User: What is the target, and where might a minibinder sit on it?
Target sequence: MKIAVFPGSFDPITSGHVDIVKRAIPLFDEIVVAIGENTQKTYLYSLDQRLTWLRKVFRDEPTIRIDHYEGLTAHYCRDINAHYMIRGLRNASDFDYEKTISQLNSIVVDNLETVFLISRPSFSHISSTIVREIIKGEGDASPFLPPEIQV
Starting binder: DDEDDEELLKRIEKLLEKFYKKRSEELKYIYKKLKKKGMSLGEIFKALAIFIAYNYGDDDDIEDVMAFLR

Expert: It is phosphopantetheine adenylyltransferase, an enzyme of coenzyme A synthesis, from a Saprospiraceae bacterium. The site spans the helical stretch from Ser93 to Val108, the region around Leu72, a loop bearing Asn38 and Lys41, and nearby Arg132. The structures and all effects on binding are computed judgments, not measurements. The 70-residue starting binder has no reliably modelled position on the target.

User: What do the mutations Y54R and N55Q do?

Expert: Predicted binding is unchanged, so the start remains the current lead. In the binder's second helix, Arg54 lies against target Tyr97 and Ile101 and forms a salt bridge with Glu98, but nearby Arg87 may repel it. Binder Gln55 touches target Leu72 and hydrogen-bonds to the Gly71 backbone.

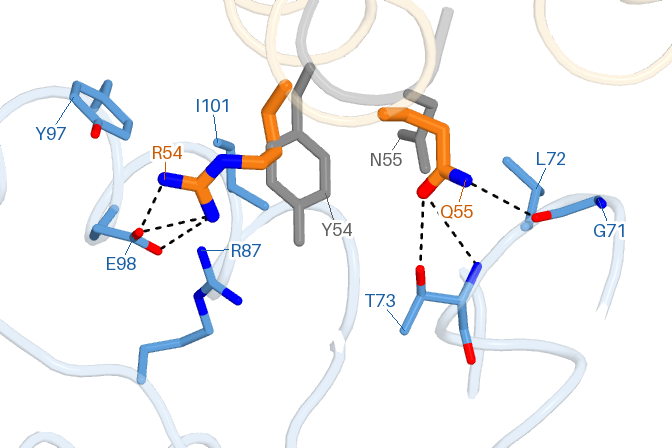
Y54R and N55Q near target Leu72, Arg87 and Glu98, with old side chains gray, new ones orange and target residues blue. Throughout, dashed lines are the polar contacts of just the one model drawn; the discussion ignores those that don't recur across predictions.

User: What about N55V with G57D?

Expert: Predicted affinity falls, and the variant is dropped. The mutations sit in the second helix and the following loop, but neither design docks convincingly, so contacts offer no explanation.

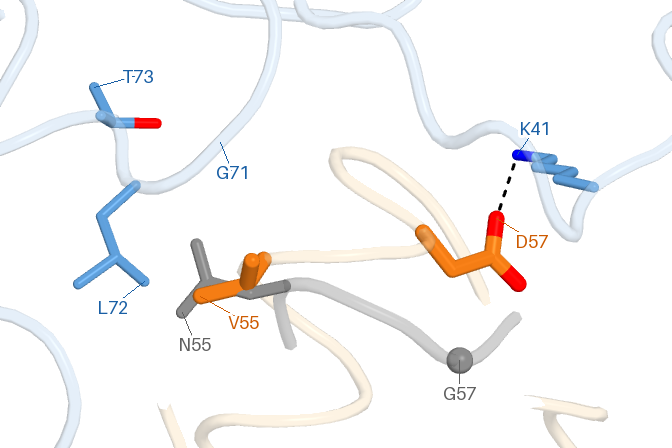
N55V and G57D near target Lys41, Gly71 and Leu72.

User: And A47P with D59M?

Expert: The pair is predicted to be tolerated, without gain, so the start stays. These changes in the second and third helices leave the binder's placement uncertain.

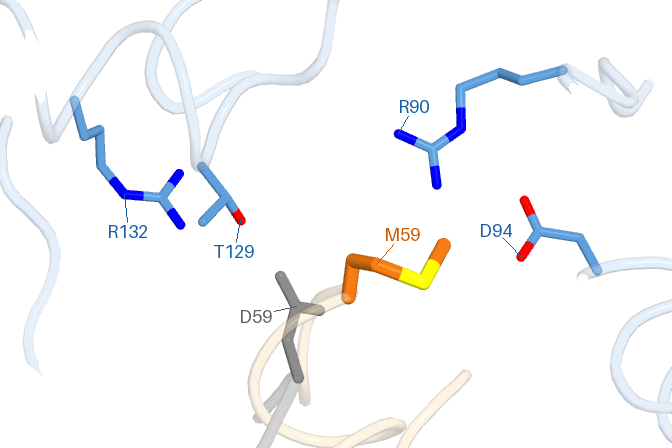
D59M near target Arg90, Asp94 and Arg132.

User: How do Y31F and Y56F fare?

Expert: Predicted affinity rises, making this the current lead. The binder now has a defined position. Its Phe56, ending the second helix, rests on target Gly71 and Leu72 and hydrogen-bonds through its backbone to Asn38. Phe31, in the first helix, makes no lasting target contact. Losing a hydroxyl may suit the nonpolar surface at Leu72, though neither mutation is tested alone.

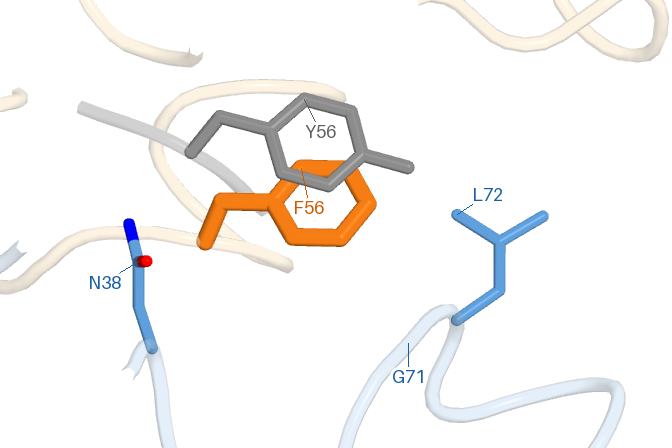
Y56F beside target Asn38, Gly71 and Leu72.

User: What happens with L34F and D58W?

Expert: Predicted affinity decreases sharply, and both are discarded. In the current lead, first-helix Leu34 meets target Leu104 and Ile107, while loop residue Asp58 grazes target Ser9 and Lys41. With the bulkier rings, the binder has no dependable placement, perhaps because one or both cannot fit.

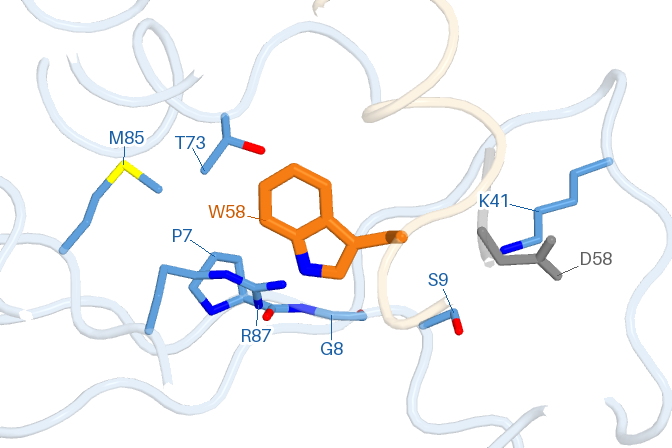
D58W near target Ser9, Lys41 and Arg87.

User: What of Y29W and D61E?

Expert: Predicted binding is unchanged, and the current lead stands. In the first helix, Tyr29 only brushes target Ile107, whereas Trp29 covers Ile107 and Val108. However, third-helix Glu61 loses the salt bridge Asp61 makes with target Lys41, and binder Glu26 leaves target Leu72 and His75. Gains and losses may cancel.

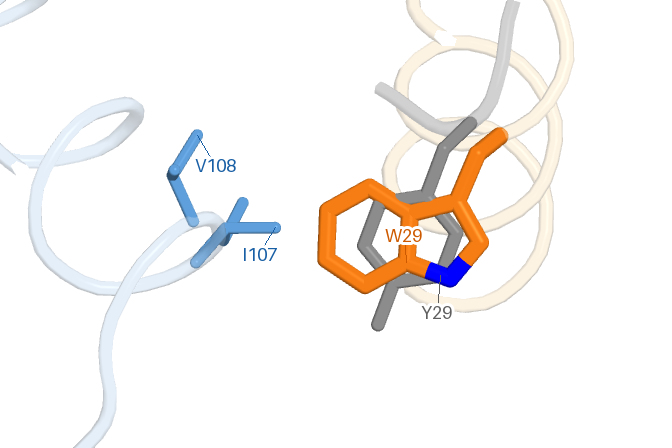
Y29W beside target Ile107 and Val108.

User: How about Y54W and M66R?

Expert: They are predicted to boost binding greatly, and the variant becomes the current lead. Binder Tyr54 rests only on target Ile101, but Trp54 also reaches Thr73, Met85, Tyr97 and Asn105. In the third helix, Met66 has no stable partner, while Arg66 forms a salt bridge with target Asp94 and lies along Tyr97. The binder shifts, bringing its Tyr29 onto target Leu72 and His75 in place of Glu26. A fuller pocket and a matched charge could both contribute.

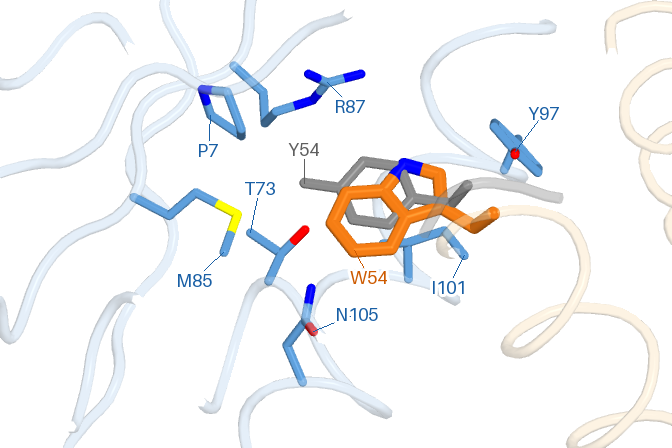
Y54W among target Thr73, Met85, Tyr97, Ile101 and Asn105.

User: What do Y29K and F56W do?

Expert: Predicted binding is reduced, so neither is kept. Binder Tyr29 contacts target Leu72, His75 and Val108, with a hydrogen bond to His75, and Lys29 loses all of this. Binder Trp56 retains target Leu72 and its backbone bond to Asn38, but no longer nestles against Asn38 and Gly71. Either loss could be responsible.

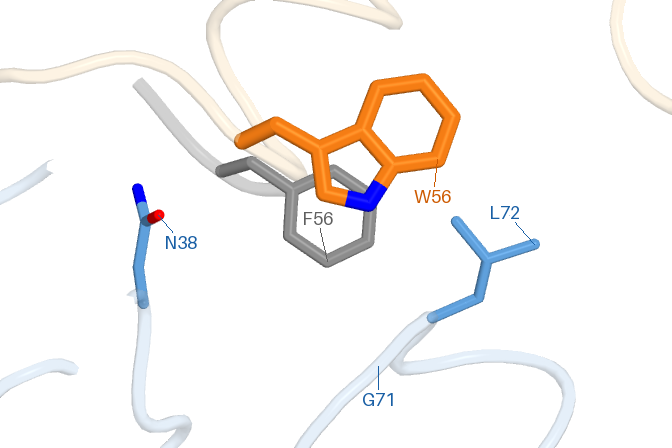
F56W beside target Asn38, Gly71 and Leu72.

User: And F45Y, I50V and F51W together?

Expert: This second-helix trio is predicted to be tolerated, leaving the current lead in place. Position 45 stays clear of the target. Val50 adds target Tyr97 and Ile101 to Ile50's contact with Thr100. Trp51, like Phe51, meets target Leu104 and Val108, but also reaches Leu72 and hydrogen-bonds to Asn105. Binder Lys18 gains a hydrogen bond to target Gln40, while binder Tyr29 trades Leu72 and His75 for Ile107, possibly offsetting the gains.

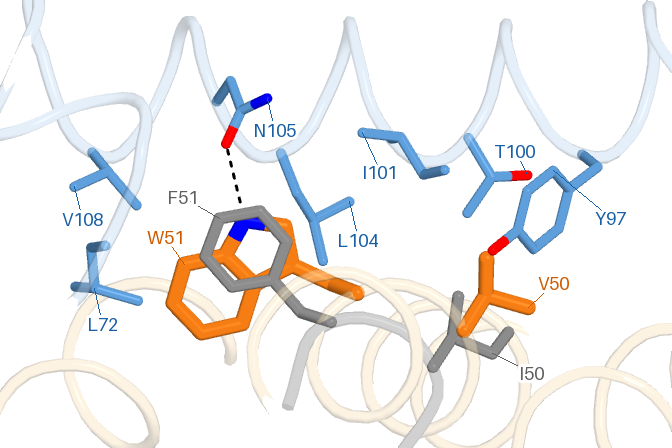
F51W and I50V near target Leu72, Ile101, Leu104 and Asn105.

User: What about F19A, R23Y and I62V?

Expert: Predicted affinity holds level, and the variant is set aside. In the first helix, Ala19 loses Phe19's faint touch on target Gln40, and Tyr23 exchanges Arg23's hydrogen bond to target Asn38 for contact with Gly71 and Leu72. Third-helix Val62 keeps Ile62's contact with target Tyr97. Binder Glu26 replaces Tyr29 at target Leu72 and His75, so contacts are largely traded.

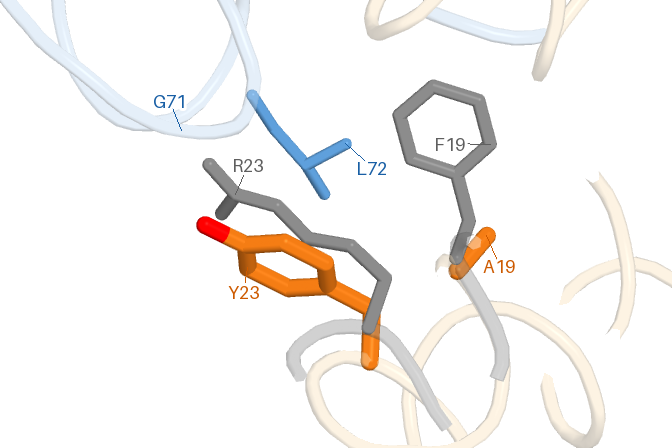
R23Y and F19A near target Gly71 and Leu72, with the old binder overlaid on the new pose.

User: How do R23Y, F51W and F68M fare?

Expert: Predicted affinity increases greatly, giving a new current lead. Binder Tyr23 gives up the Asn38 hydrogen bond and joins Trp51 on target Leu72, while Trp51 hydrogen-bonds to Asn105. Binder Glu26 again takes over target Leu72 and His75 as Tyr29 moves to Ile107. Third-helix position 68 stays off the target. R23Y and F51W each appear in an earlier neutral variant, so the gain may need both, or an indirect effect of Met68. The contacts cannot settle this.

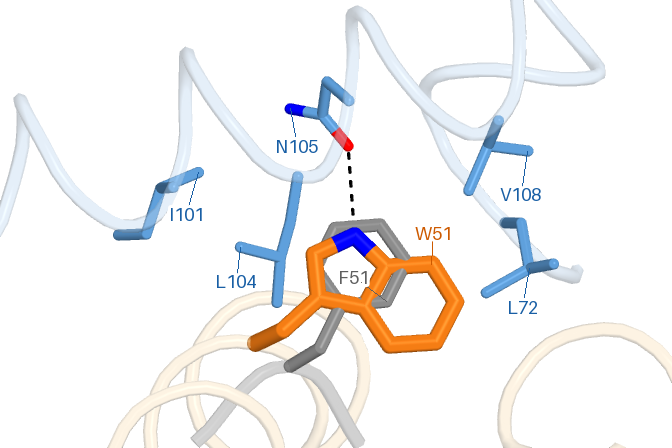
F51W among target Leu72, Leu104, Asn105 and Val108.

User: What happens with F19D and I62E?

Expert: They are predicted to be very damaging and are rejected. Asp19 loses Phe19's light contact with target Asn38 and Gln40, and Glu62 scarcely reaches target Tyr97, which Ile62 sits against. Alanine and valine are tolerated at these positions in an earlier variant, so the new negative charges may be the problem.

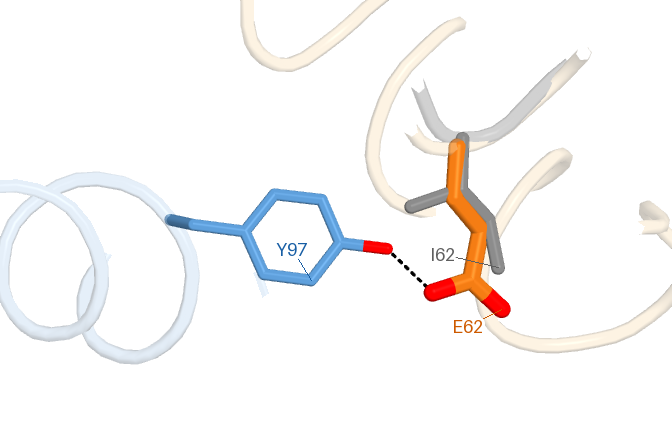
I62E beside target Tyr97.

User: And I30L with I50V?

Expert: Predicted binding is unchanged, so the current lead stays. First-helix Leu30 keeps Ile30's contacts with target Leu104 and Val108 and adds Ile107. Val50, like Ile50 in this lead, meets target Tyr97, Thr100 and Ile101. These nonpolar surfaces seem to accept similar aliphatic side chains.

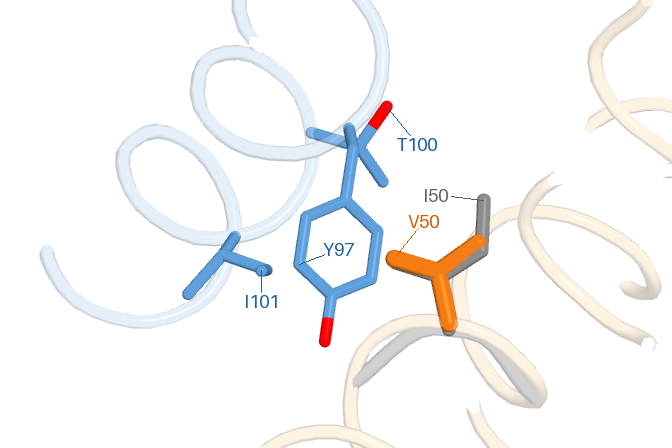
I50V beside target Tyr97, Thr100 and Ile101.

User: What of Y29L, I62V and L69V?

Expert: Predicted affinity falls steeply, and none is retained. Leu29 still meets target Ile107, and third-helix Val69 still meets target Asp96 and Tyr97. Val62 now only skims Tyr97, and binder Gly57 loses its backbone bond to target Lys41. Shrinking several side chains may loosen the fit, but I62V and the lost bond each occur in neutral variants too, so the cause is unclear.

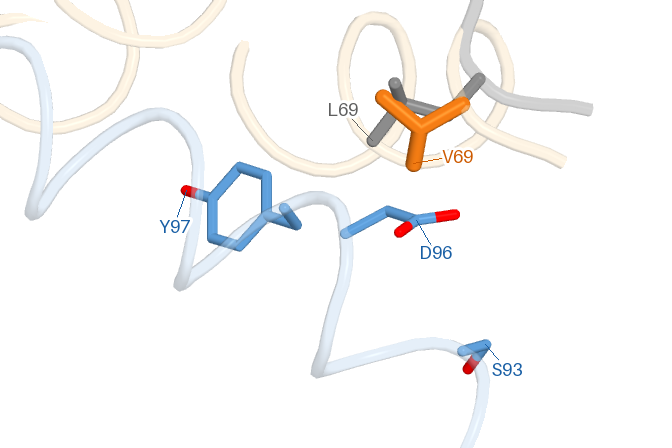
L69V near target Ser93, Asp96 and Tyr97.

User: How about K18Q and D59N?

Expert: The pair is predicted to diminish binding severely and is dropped. First-helix position 18 grazes target Gln40 either way. Binder Asp59 forms a salt bridge with target Arg132 that neutral Asn59 cannot, and binder Phe56 comes off target Gly71 and Leu72. The lost charge pair is a plausible cause, though it is not isolated.

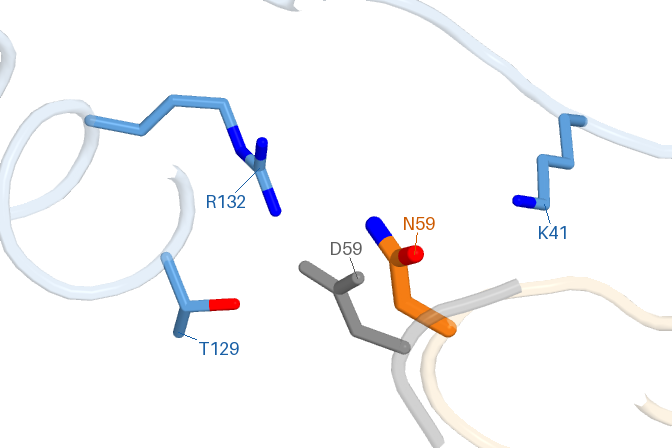
D59N near target Lys41, Thr129 and Arg132.

User: What do Y29F, N55S and D58Y do?

Expert: Predicted binding is reduced, and the current lead holds. Phe29 stays on target Ile107. The shorter Ser55 loses Asn55's hydrogen bond to the target Thr73 backbone and most of its Leu72 contact. Unlike Asp58, which only brushes target Lys41, Tyr58 meets Gly36, Glu37, Asn38 and Tyr69 and hydrogen-bonds with Ser9 and Gly71. Yet the binder shifts, parting its Phe56 from target Gly71 and Leu72 and its Asp59 from Arg132. Those losses may outweigh the new contacts.

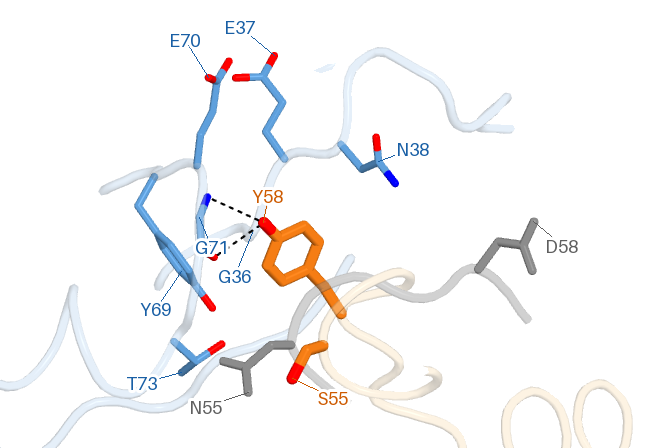
D58Y and N55S near target Asn38, Tyr69, Gly71 and Thr73, with the old binder overlaid on the new pose.

User: Which design is best overall?

Expert: The current lead, carrying R23Y, Y31F, F51W, Y54W, Y56F, M66R and F68M. Its predicted binding is greatly improved over the start, and its interface is confidently modelled.
Final sequence: DDEDDEELLKRIEKLLEKFYKKYSEELKYIFKKLKKKGMSLGEIFKALAIWIAWNFGDDDDIEDVRAMLR

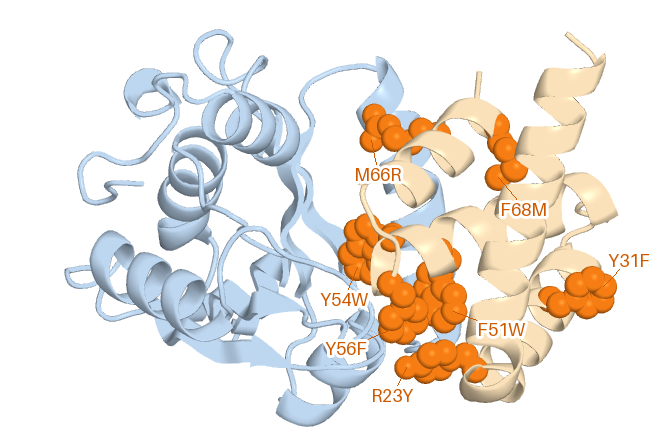
The final complex, with the target pale blue, the binder pale orange and side chains that differ from the start as orange spheres.

User: What does this target want from a binder?

Expert: The predictions favor an aromatic center, although every mutation is judged alongside others. Binder Trp54 fills the space among target Thr73, Met85, Tyr97 and Ile101. Binder Trp51 spans target Leu72 to Val108 and hydrogen-bonds to Asn105, while binder Tyr23, Asn55 and Phe56 also surround Leu72, with Asn55 bonding to the Thr73 backbone.

Aliphatic side chains at binder positions 30, 34, 50, 62 and 69 suit the target helix from Tyr97 to Val108, with a tyrosine or similar ring at 29 against Ile107. At the edges, the predictions favor matched charges: binder Asp59 for target Arg132, and binder Arg66 for target Asp94.

They argue for caution with large rings at binder position 58, charges at 19, 29 or 62, neutralizing Asp59, replacing Asn55 with serine or valine, and shrinking several interface residues at once.